A binder for the J domain of human mitochondrial DnaJ homolog subfamily A member 3 faces a mixed chemical problem. The site's helices and loops expose aromatic rings among lysines and acidic side chains, so a partner has to cover greasy patches without stranding the charges beside them.

The target sequence: DYYQILGVPRNASQKEIKKAYYQLAKKYHPDTNKDDPKAKEKFSQLAEAYEVLSDEVKRKQYDAYG

The starting binder, a nanobody: ELQLVESGGGLVQAGGSLTVSCAASGFILGRSTMGWSRQAPGKERELVAMIGIHDVTGYADTVEGRFTISRDNAKNTLYLQMNSLKPEDTAMYYCVAGVLWRDGSEYTVEFYWGQGTQVTVSG

Backbone model:
Amino acid sequence: DYYQILGVPRNASQKEIKKAYYQLAKKYHPDTNKDDPKAKEKFSQLAEAYEVLSDEVKRKQYDAYG
Amino acid sequence: ELQLVESGGGLVQAGGSLTVSCAASGFILGRSTMGWSRQAPGKERELVAMIGIHDVTGYADTVEGRFTISRDNAKNTLYLQMNSLKPEDTAMYYCVAGVLWRDGSEYTVEFYWGQGTQVTVSG
């Protein structure tokens, strides 16, 4: 669930989605997080979730069809 | 073959401005999460700016309001405009690409760095 990956509610605004993405993306970026072997996997999940939820058309499709 | 080539570094006086560029090849920059990291002498590399899809940007607290990340997807080029430069900004600046790869149903991001361009801010 993309909303769970970003840690935001389903009714989150684009501003809230952006803030959540960048806080988590900075946390798991290899130039911030050098030792966590799961950081790359978490960043990959964040990037996918943000690609969909940051675009209102893709978000509406995701909410309707999953 | 994927390549990131930085340019535009140099010597600038405190309070001045400088733009560094990163030319990308072997992948589509506009479909990747891009960033600039820097490494000052004796310090670890740190992320200073990120730009995601749809040109949504984020900055480290130490540079917010002074640095601007942008990209030109037609030229496959990433930029960092640095204003109000301070001696503390002296560092090697690296272009970093987080390229999303699809292998069947699995997605992963692989990270690539260029060789860097030196920015020196004299006081």

Every structure and outcome here came from a prediction model, and no binding was measured. Numbering runs sequentially along each chain rather than by an antibody scheme, and residues belong to the binder unless marked as the target's.

## Mutant 1: positions 33 and 54

Threonine 33 to valine in CDR1 came with histidine 54 to arginine in CDR2. Thr33 rested against target Phe43, while His54 grazed target Glu51, Ser54 and Asp55. Against the starting design, the prediction was about equivalent. Val33 kept the ring contact and Arg54 formed a salt bridge with target Asp55, but neither change was retained.

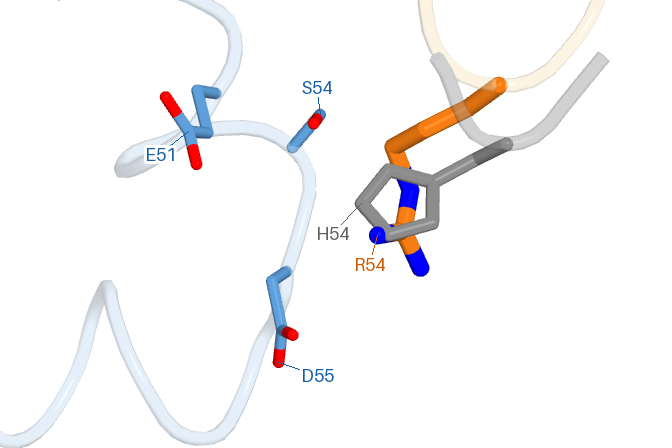
Histidine 54 to arginine beside target Glu51, Ser54 and Asp55, with the old side chain gray, the new one orange and target residues blue. Throughout, dashed lines are the polar contacts of just the one model drawn; a bond that most other predictions lack is treated as absent in the text.

## Mutant 2: position 110

Glutamate 110 to aspartate shortened a CDR3 side chain that lay against target Lys40 and paired with its charge. Predicted affinity stayed level with the start. Asp110 preserved the salt bridge, suggesting that charge mattered more than length.

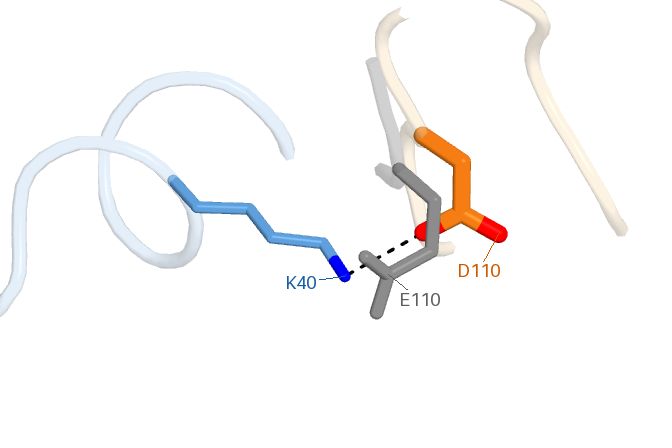
Glutamate 110 to aspartate beside target Lys40.

## Mutant 3: positions 52 and 54

Glycine 52 to leucine accompanied histidine 54 to arginine in CDR2. Gly52 had no steady contact, and His54 only brushed the target. The modelled interface became far stronger, making this the best design so far.

Leu52 settled against target Tyr21 and Ala25, plausibly filling space that glycine left empty. Arg54 lay against target Tyr50, hydrogen-bonded to target Ser54 and engaged both the backbone and charge of target Glu51, despite the target's positive Lys58 nearby. This mutant alone could not divide the credit.

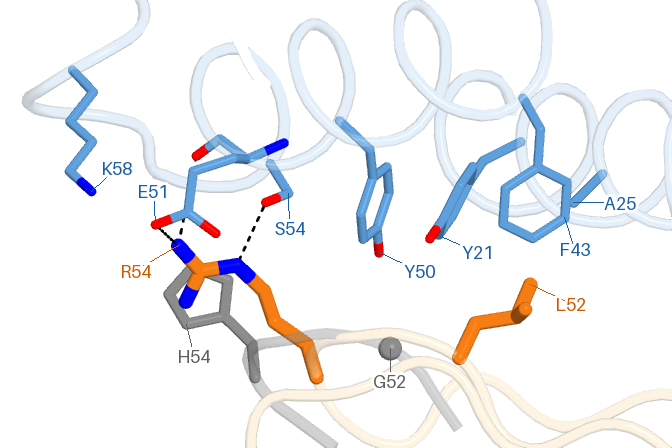
Glycine 52 to leucine and histidine 54 to arginine among target Tyr21, Ala25, Tyr50, Glu51, Ser54 and Lys58.

## Mutant 4: position 57

Threonine 57 to tyrosine enlarged a CDR2 residue that skimmed target Tyr22. Carrying it, the binder was probably weaker in the model than the best design so far. The ring gained no real contact, while Leu52 lost target Ala25 and Ile53 lost target Tyr21 and Ala47. The bulk may have displaced the loop.

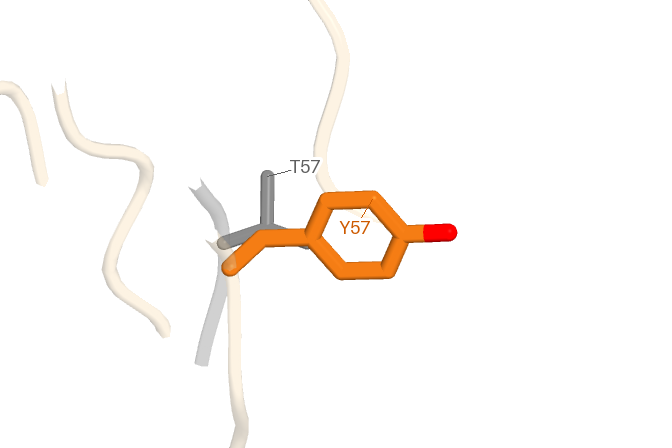
Threonine 57 to tyrosine, with no target residue close enough to draw.

## Mutant 5: position 110

Glutamate 110 to tyrosine replaced the acid paired with target Lys40. Binding was predicted to be looser than in the best design so far. Tyr110 leaned on that lysine but could not form a salt bridge. Given that aspartate was tolerated, the missing negative charge was the likely cause.

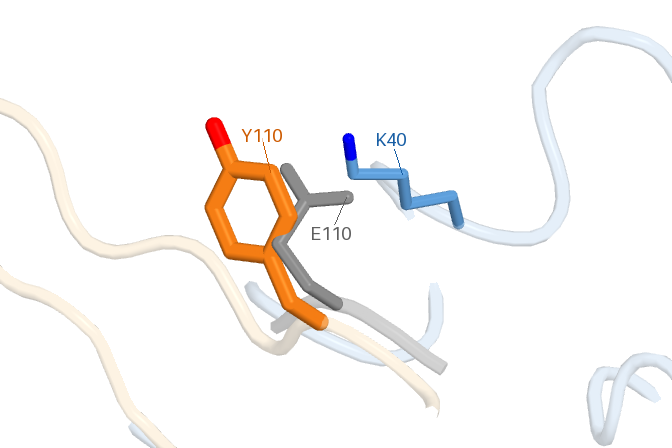
Glutamate 110 to tyrosine beside target Lys40.

## Mutant 6: positions 58 and 59

Glycine 58 to glutamate was paired with tyrosine 59 to leucine in CDR2. Both old residues grazed target Tyr22, and Tyr59 also brushed target Lys26. Against the best design so far, the prediction was far worse.

Glu58 met target Tyr22 and formed a salt bridge with target Lys26, but Leu59 had no lasting contact, and Met50, Leu52 and Ile53 each lost packing. Removing either the flexible glycine or the aromatic ring may have reshaped the loop, outweighing the new charge pair.

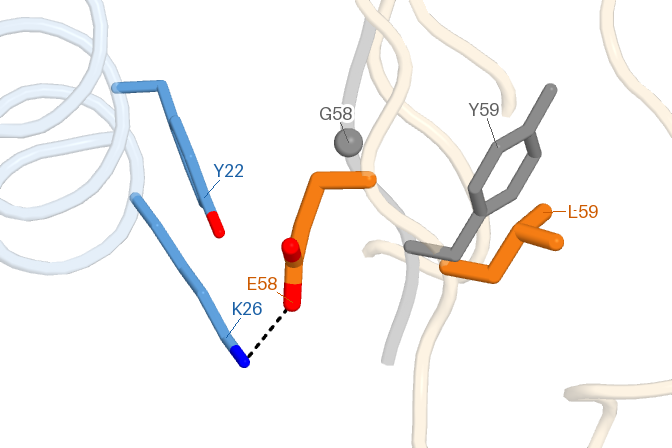
Glycine 58 to glutamate and tyrosine 59 to leucine near target Tyr22 and Lys26.

## Mutant 7: position 52

Leucine 52 to alanine trimmed the side chain touching target Tyr21 and Ala25. Predicted affinity probably fell relative to the best design so far. Ala52 reached only the tyrosine, and neighboring Ile53 lost packing too. A methyl group seemed too small for this space.

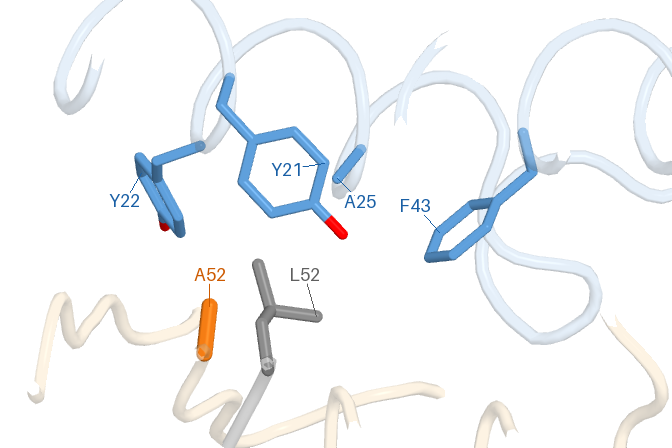
Leucine 52 to alanine among target Tyr21, Tyr22, Ala25 and Phe43.

## Mutant 8: positions 52 and 96

Leucine 52 to valine came with valine 96 to serine in CDR3. Leu52 touched target Tyr21 and Ala25, and Val96 sat against target His29. The modelled interface became weaker than in the best design so far. Val52 contacted target Tyr21 and Tyr50 but missed the alanine, while Ser96 hardly reached the histidine. Either loss of nonpolar contact could have been responsible.

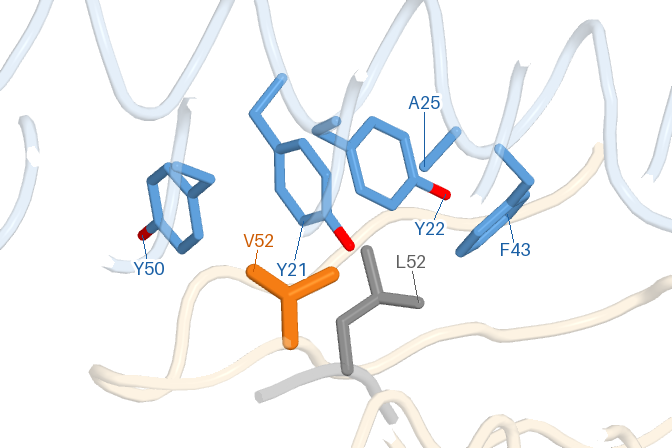
Leucine 52 to valine among target Tyr21, Tyr22, Ala25, Phe43 and Tyr50.

## Mutant 9: position 33

Threonine 33 to valine, now alone, swapped a hydroxyl for a methyl beside target Phe43. Carrying it, the binder was predicted to be stronger, and it became the best design so far. Val33 touched the same ring, which probably suited a fully nonpolar neighbor. A backbone hydrogen bond to target Ser44 also passed from Val109 to Tyr107.

This design differed from mutant 1 only by Leu52, which isolated that leucine as a major contributor in this setting.

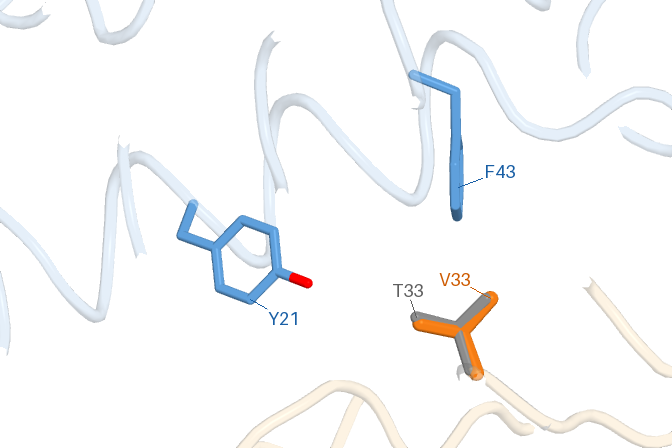
Threonine 33 to valine beside target Tyr21 and Phe43.

## Mutant 10: positions 54 and 107

Arginine 54 to serine was combined with tyrosine 107 to methionine in CDR3. Arg54 engaged target Tyr50, Glu51 and Ser54, while Tyr107 touched target Ser44 and Glu48 and hydrogen-bonded to target Glu51. Computed binding was far looser than for the best design so far.

Ser54 of the binder held no steady contact, and Met107 kept only a backbone hydrogen bond to target Ser44. Both replacements apparently lacked the reach or polar tip needed, though their separate costs remained unknown.

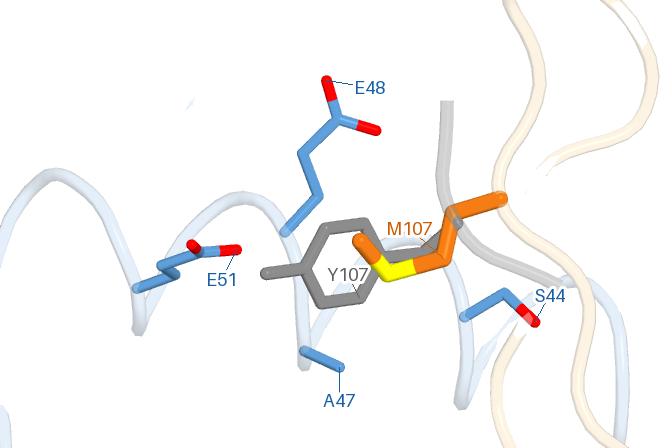
Tyrosine 107 to methionine near target Ser44, Ala47, Glu48 and Glu51.

## Mutant 11: position 102

Arginine 102 to histidine altered a CDR3 residue that just reached target Glu51. The prediction was about equivalent to the best design so far. His102 made no stable contact, so the arginine's glancing touch had probably contributed little.

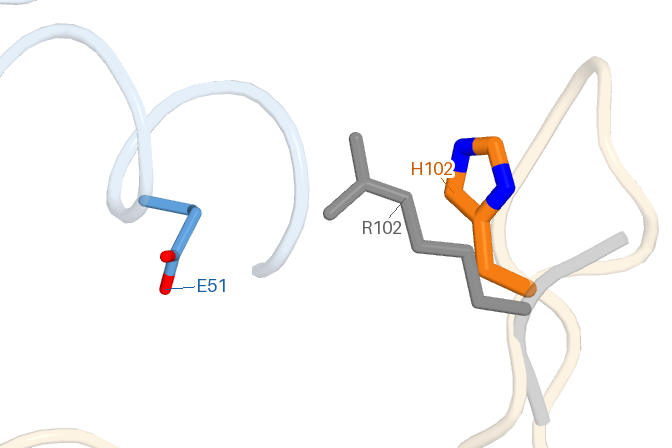
Arginine 102 to histidine near target Glu51.

## Mutant 12: position 106

Glutamate 106 to tyrosine replaced a CDR3 acid that skimmed target Glu48. Predicted affinity stayed level with the best design so far. Tyr106 was equally peripheral, suggesting that there had been little repulsion between the acids to relieve.

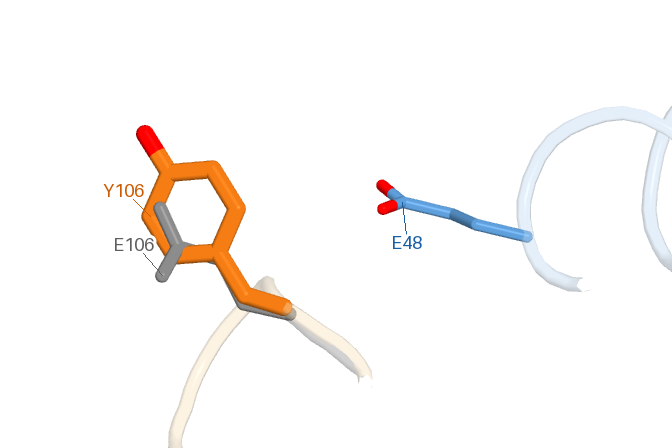
Glutamate 106 to tyrosine near target Glu48.

## Mutant 13: positions 108 and 109

Threonine 108 to aspartate joined valine 109 to glutamine in CDR3. Thr108 grazed target Ser44, while Val109 nestled among target Lys40, Phe43 and Ser44. The computed interface became weaker than in the best design so far.

Asp108 found no partner. Gln109 hydrogen-bonded to the serine but left the lysine and phenylalanine. Trading nonpolar packing for a polar bond may have been costly, although the aspartate could also have contributed.

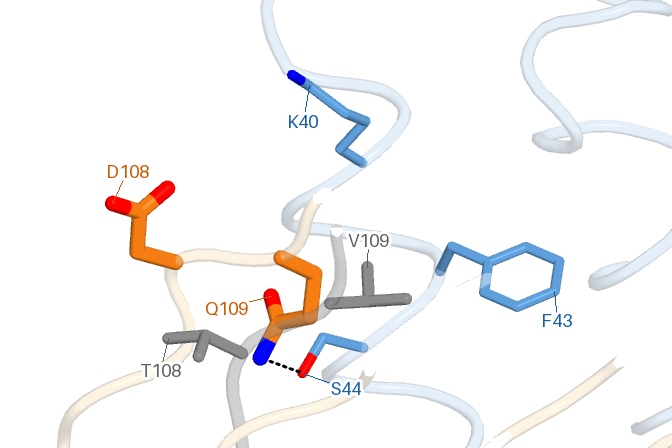
Threonine 108 to aspartate and valine 109 to glutamine beside target Lys40, Phe43 and Ser44.

## Mutant 14: positions 53 and 57

Isoleucine 53 to leucine came with threonine 57 to isoleucine in CDR2. Ile53 touched target Tyr21, Ala47, Tyr50 and Glu51, and Thr57 brushed target Tyr22. With both changes, the binder was predicted to be slightly stronger and became the best design so far.

Leu53 rested on target Tyr21 and Ala47 and added a backbone hydrogen bond to that tyrosine, while Ile57 had no steady contact. The bond may have helped, but neither change was tested alone.

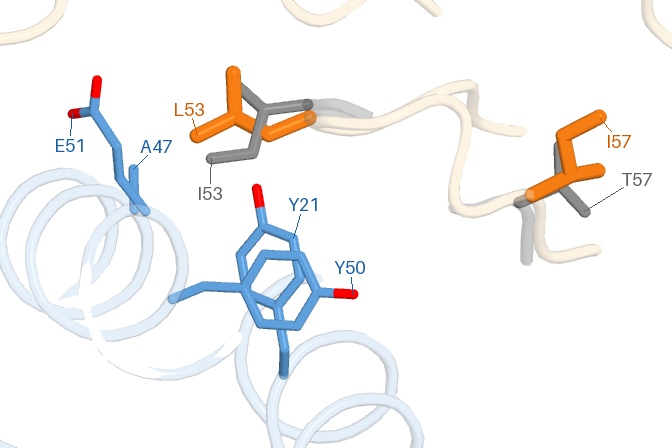
Isoleucine 53 to leucine and threonine 57 to isoleucine with target Tyr21, Ala47, Tyr50 and Glu51.

## Mutant 15: positions 31 and 103

Arginine 31 to threonine in CDR1 accompanied aspartate 103 to serine in CDR3. Neither old residue consistently touched the target. Predicted binding was essentially indistinguishable from the best design so far, presumably because the replacements also stayed clear of it.

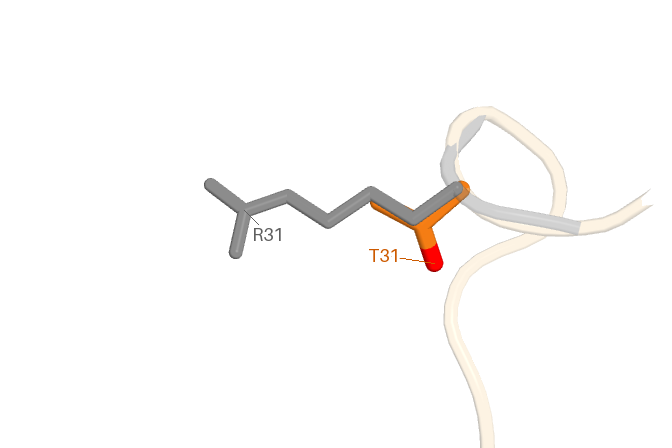
Arginine 31 to threonine, with no target residue near enough to show.

## Mutant 16: positions 105 and 108

Serine 105 to arginine was paired with threonine 108 to serine in CDR3. Ser105 had no regular partner, and Thr108 skimmed target Ser44. Against the best design so far, the prediction was about equivalent. Arg105 only grazed target Glu48 and Ser108 only grazed target Ser44, likely too lightly to matter.

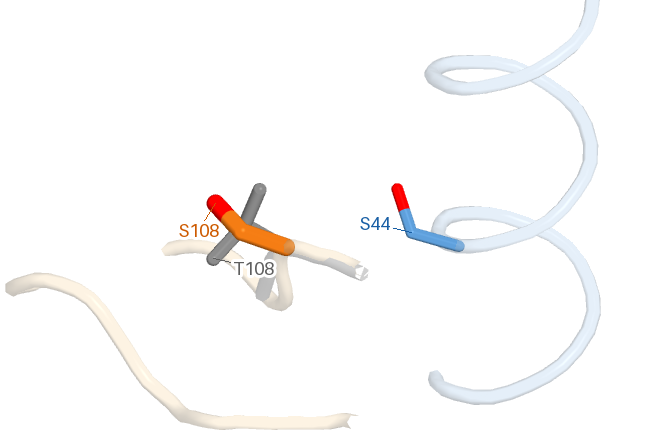
Threonine 108 to serine near target Ser44.

## What this target wants

The overall best was mutant 14, predicted to bind far better than the start, with a confidently modelled interface. It carried Val33, Leu52, Leu53, Arg54 and Ile57.

Its sequence: ELQLVESGGGLVQAGGSLTVSCAASGFILGRSVMGWSRQAPGKERELVAMILLRDVIGYADTVEGRFTISRDNAKNTLYLQMNSLKPEDTAMYYCVAGVLWRDGSEYTVEFYWGQGTQVTVSG

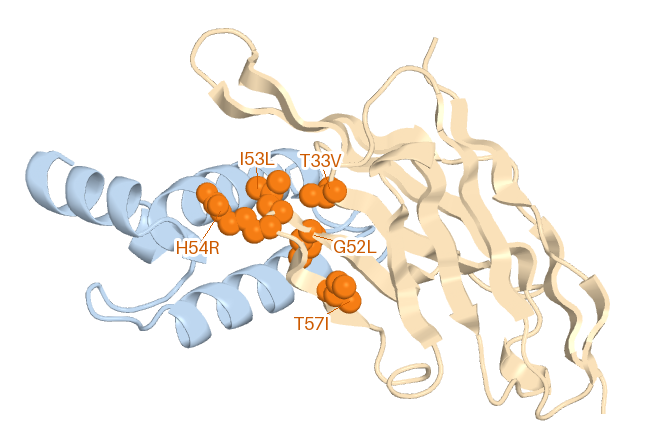
The final complex, with the target pale blue, the binder pale orange and side chains that differ from the start as orange spheres.

The predictions favored nonpolar side chains against the target's aromatic surface: leucine at 52 against target Tyr21, Tyr22 and Ala25, valine at 33 against target Phe43, and an aliphatic residue at 53. Around these, they favored an acid at 110 for target Lys40. Paired changes also pointed to valine at 109 and to long hydrogen-bond donors, Arg54 and Tyr107, near target Glu51. Ser37, Arg45, Phe111 and Trp113 held the target's loop at Pro30 and Asp31, but were never varied.

The predictions argued against removing the charge at 110 and, less firmly, against shrinking Leu52 or placing tyrosine at 57. They also disfavored replacing Gly58 and Tyr59 together, and gaining polar bonds at the expense of existing packing. Changes on the fringe, at 31, 102, 103, 105 and 106, made little predicted difference.